Designing a nanobody against small ribosomal subunit protein bS16

The target is small ribosomal subunit protein bS16 from Pseudomonadota: MSLKIRLSRGGKKSQPCYRIVVANSTSPRDGKFIENIGYYHPTLPDTGKRLSLDSERFLYWFKIGARPTDRVARLAHKTSELKAVVSEFFNPQKNKKSKESN

The starting nanobody, numbered sequentially along its chain, is: QVQLVESGGGLVRPGGSLRLSCAASGSTSDIYLTGWYRQAPGKQRELVARIFFNGYTKYADSVKGRFTISRDNAKNAVYLQMNSLKPEDTAVYYCNAKSTSGYEAQYWGQGTQVTVSS

Predicted starting complex, target first:
């Protein structure tokens, strides 16, 4: 049994939004969860309103052993206090010095 | 259980510097967040600076550029370097630690007095 930090779908068909939740890996994606720690509205402009993620709660659960899904890791990488924690977990080619090899 | 002991407080003139230390003992491996708070007479306790287990730091706006929080994991210690001190920095400074164990247990030190005065 493992803990995940993942997206849980909500919102309307034309305006989907996601909760960012801590849940047991055996729980349905959009079902029971332990804690809601943020939201993601992919249809909003890429400003400060599109993503909200409680970094303290993320780091608490991460310290216990919860791991983000790839999608949540990408979102957390945009958050300065979480970027380093998820960089090794998030695509190493994007996070390594390979951009300077050109 | 975690025990926190502050040291390094004292009397200093405006523009001076002090370095506060917070030594942690006990079940320190589960600490994910350590910080410094302060409380002046007649005021509410306020956050000064904090450091997460991953090394990220945050500061109150009133101390940015003057105070630096740091951590020595080998010594289980967190430090607050306070430069360019002002009379308004006068307060009792408290170390606080948050742990993932014990129902998200939170621990406080006894406090150390910092007085900035002519």

All structures and binding effects here come from computation rather than measurement.

What happens when the nanobody takes the swap Ile31Leu in CDR1? Predicted affinity stays about level. Both isomers only graze the target's Lys63, so reshaping this side chain probably has little to act on. The starting design remains the current lead.

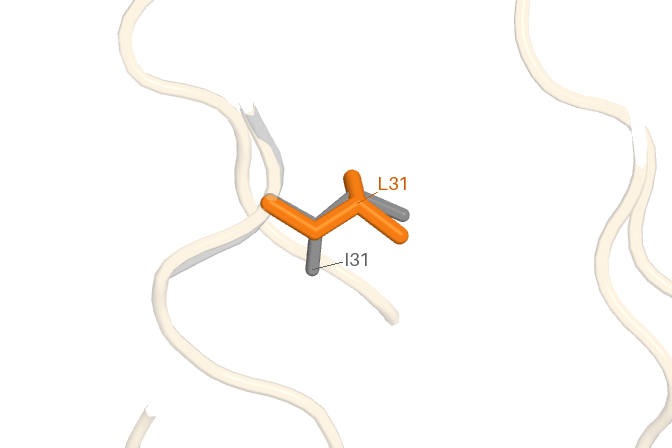
Ile31Leu, with no target residue near enough to draw; close-ups show the old side chain in gray, the new one in orange and target residues in blue. In every panel, a dashed line is a polar contact in that particular model; a bond that most other predictions lack is treated as absent in the text.

How does Phe53Asp in CDR2 fare? Predicted affinity falls, and the swap is dropped. The phenylalanine rests against the target's Leu59 and Lys63, while the variant cannot be placed reliably. A nearby lysine might seem to invite an acid, but a ring probably suits its hydrocarbon stem and the leucine better.

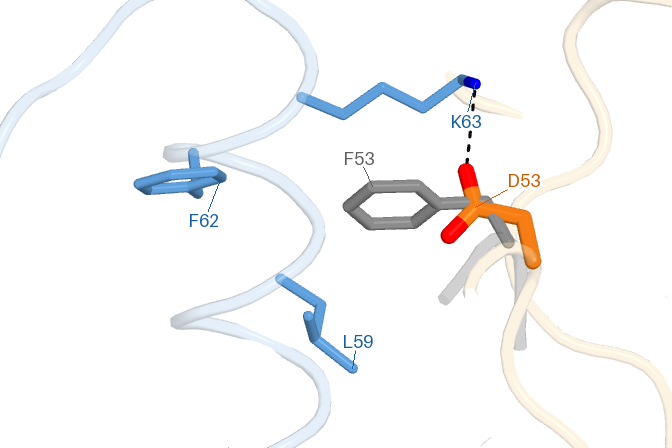
Phe53Asp beside the target's Leu59, Phe62 and Lys63.

What does Tyr32Phe do in CDR1? It is predicted to be tolerated, with no clear gain, so the tyrosine stays. Either ring lies against the target's Tyr60 and Lys63, and phenylalanine also reaches Glu56. The hydroxyl therefore appears dispensable.

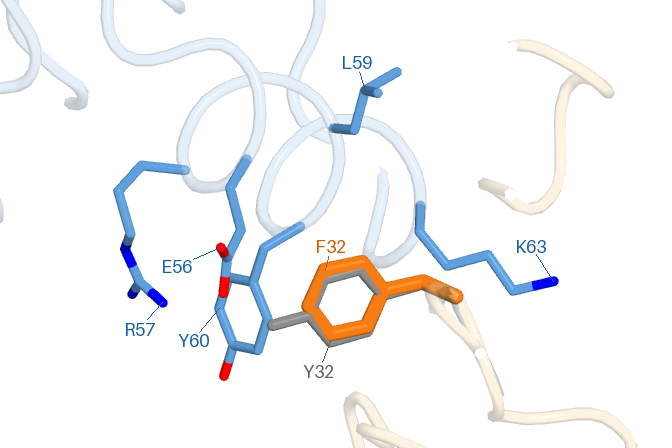
Tyr32Phe with the target's Glu56, Arg57, Leu59, Tyr60 and Lys63.

Where does Tyr56Trp in CDR2 leave the design? It comes out ahead in the prediction and becomes the current lead. Tyrosine leans only on the target's Glu81, whereas tryptophan also covers Ser55 and Leu59. The broader ring system likely helps by spanning these helical residues and burying more surface.

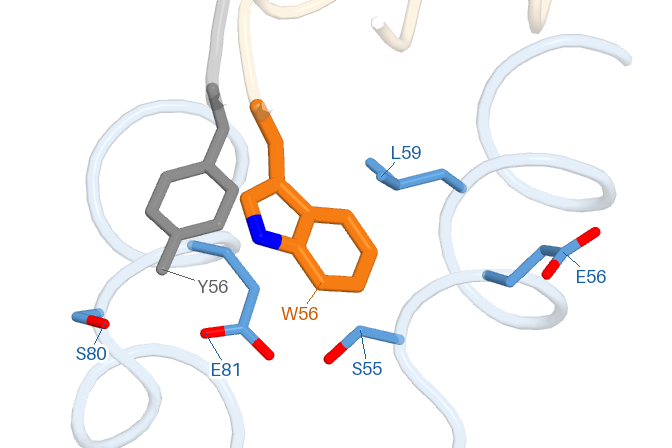
Tyr56Trp with the target's Ser55, Glu56, Leu59, Ser80 and Glu81.

With Trp56 in the nanobody, what follows from Asn54Gln in CDR2? The predicted effect is negative, so asparagine is retained. Both amides sit against the target's Leu59 and Val85 and hydrogen-bond to the backbone of Glu81. The contacts do not explain the difference, though the longer side chain may be harder to settle in the same space.

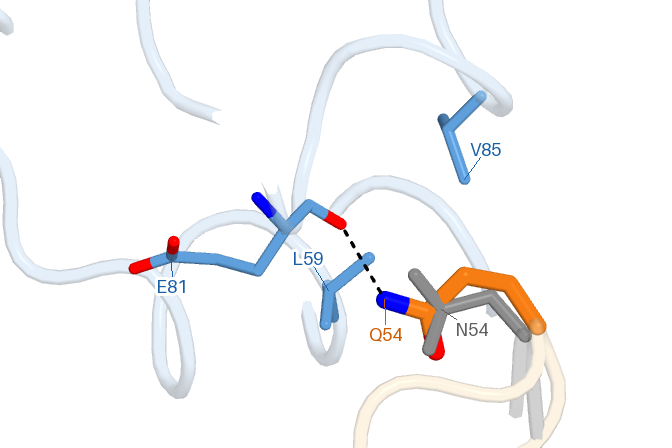
Asn54Gln near the target's Leu59, Glu81 and Val85.

And Asn54Lys at the same position? This swap is expected to reduce affinity and is set aside. Lysine gives up the hydrogen bond and packing that asparagine makes, and merely brushes the target's Phe62 and Glu88. Nearby, the nanobody's Phe52 gains contact with the target's Val85, while its Phe53 loses the target's Leu59. Together, these two rounds suggest a site suited to a short amide.

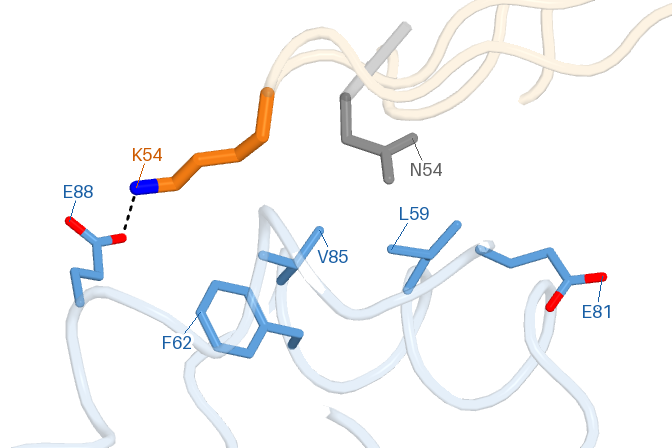
Asn54Lys with the target's Leu59, Phe62, Glu81, Val85 and Glu88.

What is the effect of Trp56His in CDR2? Predicted affinity falls sharply, and tryptophan stays. Histidine touches the target's Ser80 and Glu81 but no longer covers Ser55 or Leu59. Being aromatic is apparently not enough here, as the smaller, more polar ring leaves the leucine beyond its reach.

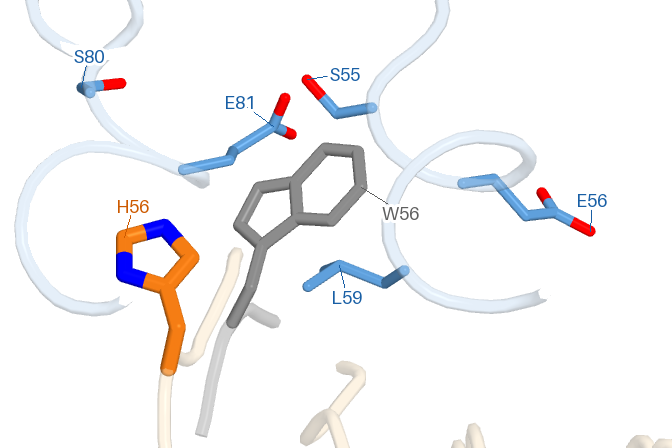
Trp56His with the target's Ser55, Glu56, Leu59, Ser80 and Glu81.

In CDR3, how does Glu104Leu compare with the current lead? It comes out far behind in the prediction and is discarded. The glutamate forms a salt bridge with the target's Arg57 and lies against Tyr60. The variant has no dependable modelled position, but leucine cannot pair with a charge, which is the likely cost.

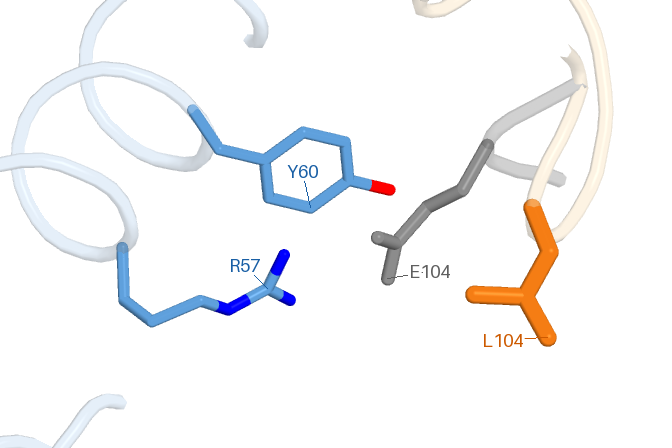
Glu104Leu laid onto the current lead's pose, with the target's Arg57 and Tyr60.

What comes of Leu33Glu in CDR1? It is predicted to be severely damaging, so leucine remains. In the current lead, the leucine makes only glancing contact with the target's Glu56, and the variant's placement is uncertain. Putting one acid beside another plausibly causes repulsion, a reminder that a position contributing little can still do harm.

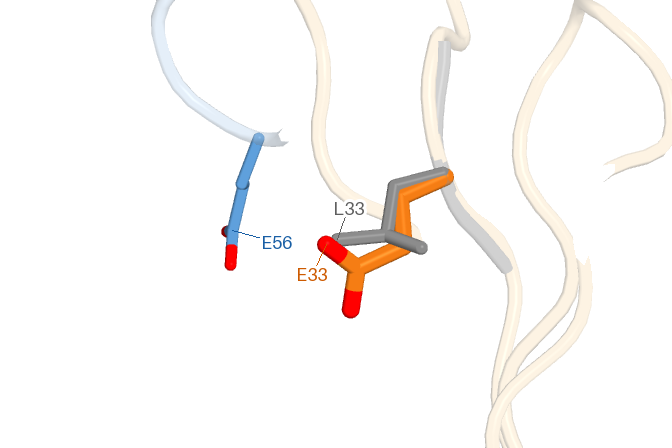
Leu33Glu overlaid on the current lead's pose, beside the target's Glu56.

Back in CDR2, what does Trp56Asp do? The predicted effect is strongly negative, and the swap is not kept. No trustworthy arrangement emerges for this variant. Aspartate removes the broad ring that covers the target's Ser55, Leu59 and Glu81, and it brings negative charge toward an acidic area. Either change could contribute.

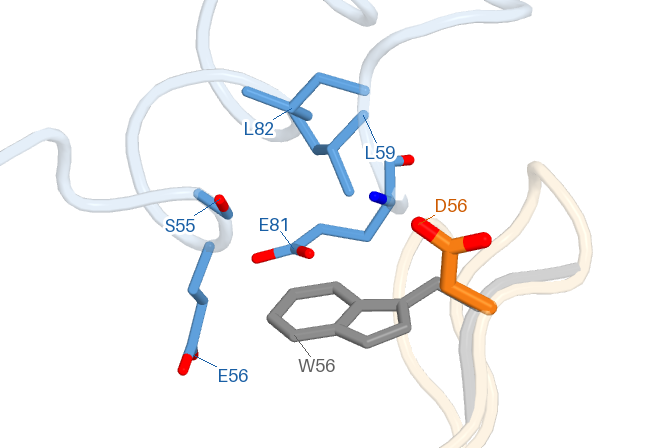
Trp56Asp placed on the current lead's pose, with the target's Ser55, Glu56, Leu59, Glu81 and Leu82.

How does the design respond to Glu104Trp in CDR3? Predicted affinity falls steeply, so glutamate stays. Tryptophan can in principle stack against arginine or tyrosine, yet the model finds no convincing way to seat this variant. Bulk seems a poor substitute for the salt bridge to the target's Arg57.

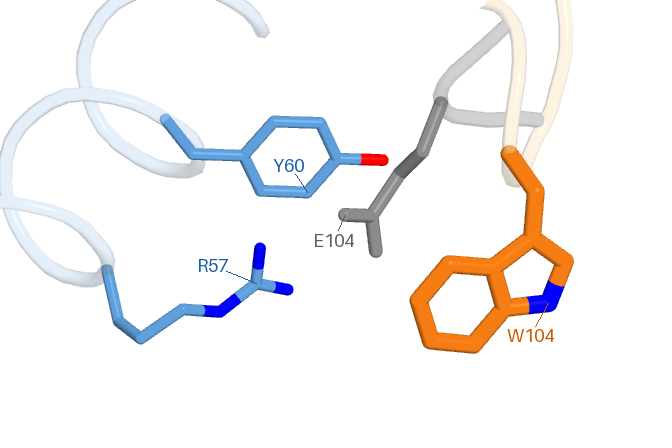
Glu104Trp superimposed on the current lead's pose, with the target's Arg57 and Tyr60.

What about Ser29Asp in CDR1? It is expected to reduce affinity greatly and is left behind. The serine hydrogen-bonds through its backbone to the target's Lys63, and the variant's binding arrangement is unresolved. Aspartate has the same backbone atoms, so the contacts offer no direct explanation, although a change in loop shape is possible.

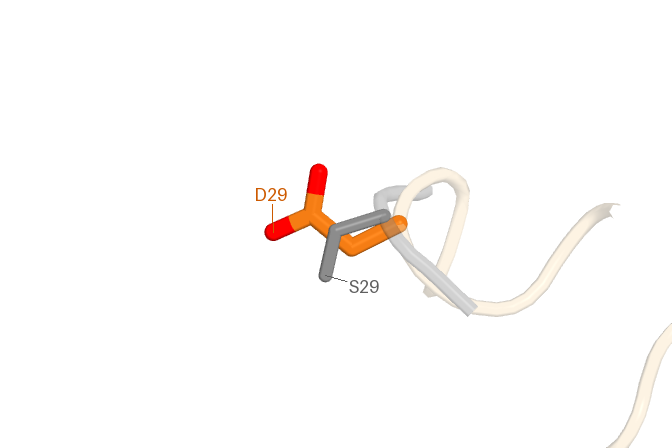
Ser29Asp, with no target residue close enough to be shown.

How does Phe53Gly in CDR2 turn out? It lands far behind the current lead in the prediction and is dropped. The variant cannot be positioned with confidence. Glycine leaves no side chain to meet the target's Leu59 and Lys63 and may also loosen the loop. As with aspartate, losing the ring appears costly.

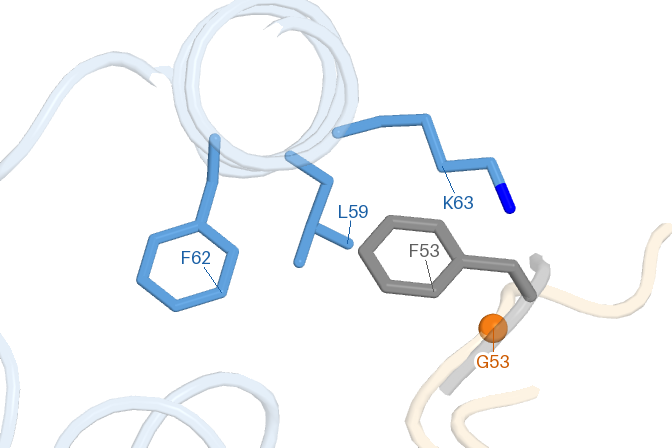
Phe53Gly laid onto the current lead's pose, with the target's Leu59, Phe62 and Lys63.

What does Glu104Tyr bring to CDR3? Predicted affinity falls, though less than with leucine or tryptophan, and glutamate is again retained. Tyrosine rests against the target's Arg57, which may soften the loss, but the salt bridge and the contact with Tyr60 are gone. Every replacement tried here lacks the negative charge, pointing to that charge as the useful feature.

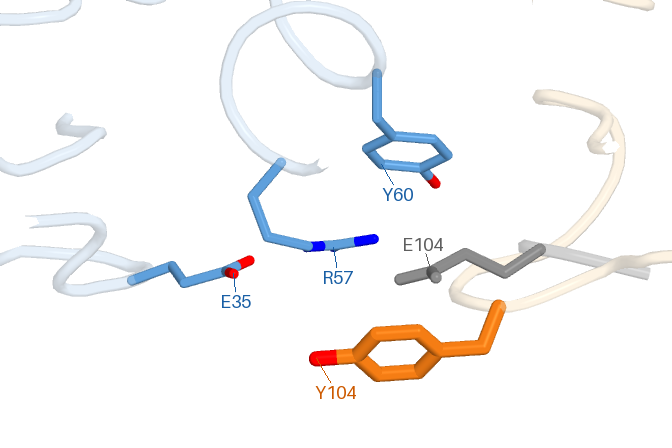
Glu104Tyr with the target's Glu35, Arg57 and Tyr60.

What is the result of Phe53Tyr in CDR2? It is predicted to be advantageous and joins Trp56 in the current lead. Tyrosine preserves the packing against the target's Leu59 and Lys63 and adds hydrogen bonding to their backbone. The gain likely comes from a hydroxyl that finds partners while the ring keeps its place.

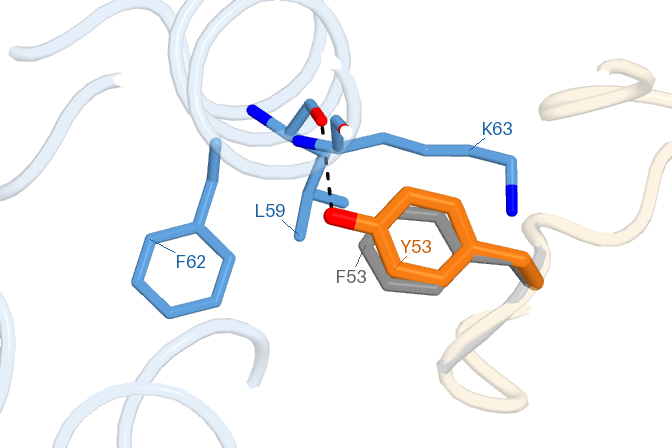
Phe53Tyr beside the target's Leu59, Phe62 and Lys63.

In CDR1, how does Leu33Tyr fare? The predicted effect is positive, and this swap is carried forward too. By now the leucine has no consistent contact with the target, and tyrosine only skims Glu56. Elsewhere, the nanobody's Lys58 gains a salt bridge to the target's Glu56, while its Lys98 comes near the like-charged Arg57 of the target. The benefit may be indirect, with the uncharged ring rearranging its neighbors, but these mixed changes do not settle the cause.

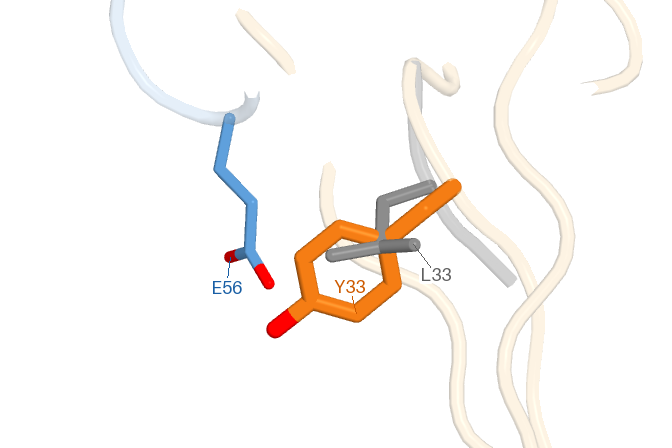
Leu33Tyr next to the target's Glu56.

Against this current lead, what does Ile31Leu in CDR1 do? Predicted affinity is essentially unchanged, so isoleucine stays. As in the first round, either side chain sits at the fringe of the target's Lys63, and the intervening swaps seem to give it no greater role.

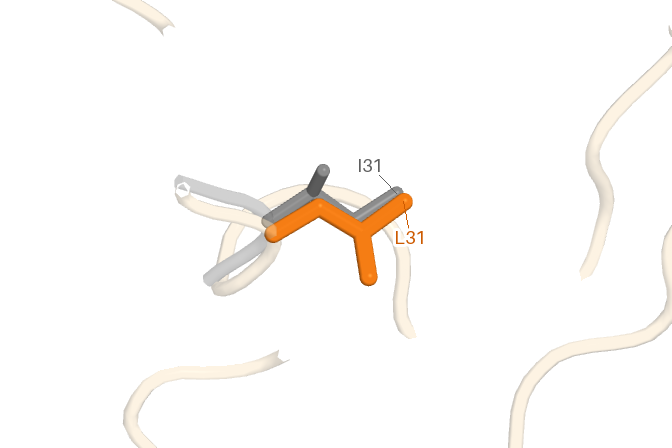
Ile31Leu, with no target residue within drawing distance.

The best design overall combines Leu33Tyr, Phe53Tyr and Tyr56Trp. It comes out far ahead of the start in the prediction, with moderate confidence in its modelled interface.

Its sequence is: QVQLVESGGGLVRPGGSLRLSCAASGSTSDIYYTGWYRQAPGKQRELVARIFYNGWTKYADSVKGRFTISRDNAKNAVYLQMNSLKPEDTAVYYCNAKSTSGYEAQYWGQGTQVTVSS

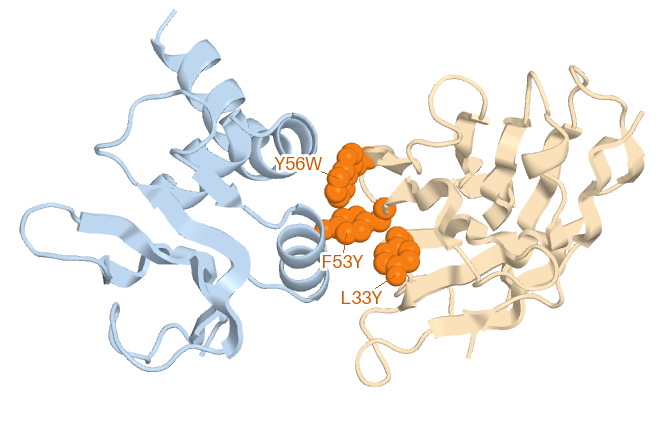
The whole final complex, with the target in pale blue, the nanobody in pale orange and the side chains that differ from the start as orange spheres.

On this helical face of bS16, the predictions favor aromatic cover around the target's Leu59, supplied by CDR2. They prefer a broad tryptophan at nanobody position 56, spanning the target's Ser55, Leu59 and Glu81. At nanobody position 53 they prefer tyrosine, which both packs and hydrogen-bonds to the target's backbone, and at 54 a short asparagine that bonds to the backbone of the target's Glu81.

Beyond that patch, the predictions favor glutamate at nanobody position 104, opposite the target's Arg57, along with tyrosine at 33 and the original serine at 29. Position 32 accepts either tyrosine or phenylalanine, and 31 either isoleucine or leucine. In the final model, the nanobody's Arg50 and Lys58 pair with the target's Glu56, its Phe52 lies against Glu56 and Leu59, and its Thr100 meets Tyr60, Lys63 and Ile64, though none of these nanobody positions is varied here.

The predictions argue against removing the ring at nanobody position 53, shrinking the one at 56, lengthening the side chain at 54 or giving up the charge at 104. They also disfavor the acids tried at 29, 33, 53 and 56, even where a target lysine is close by.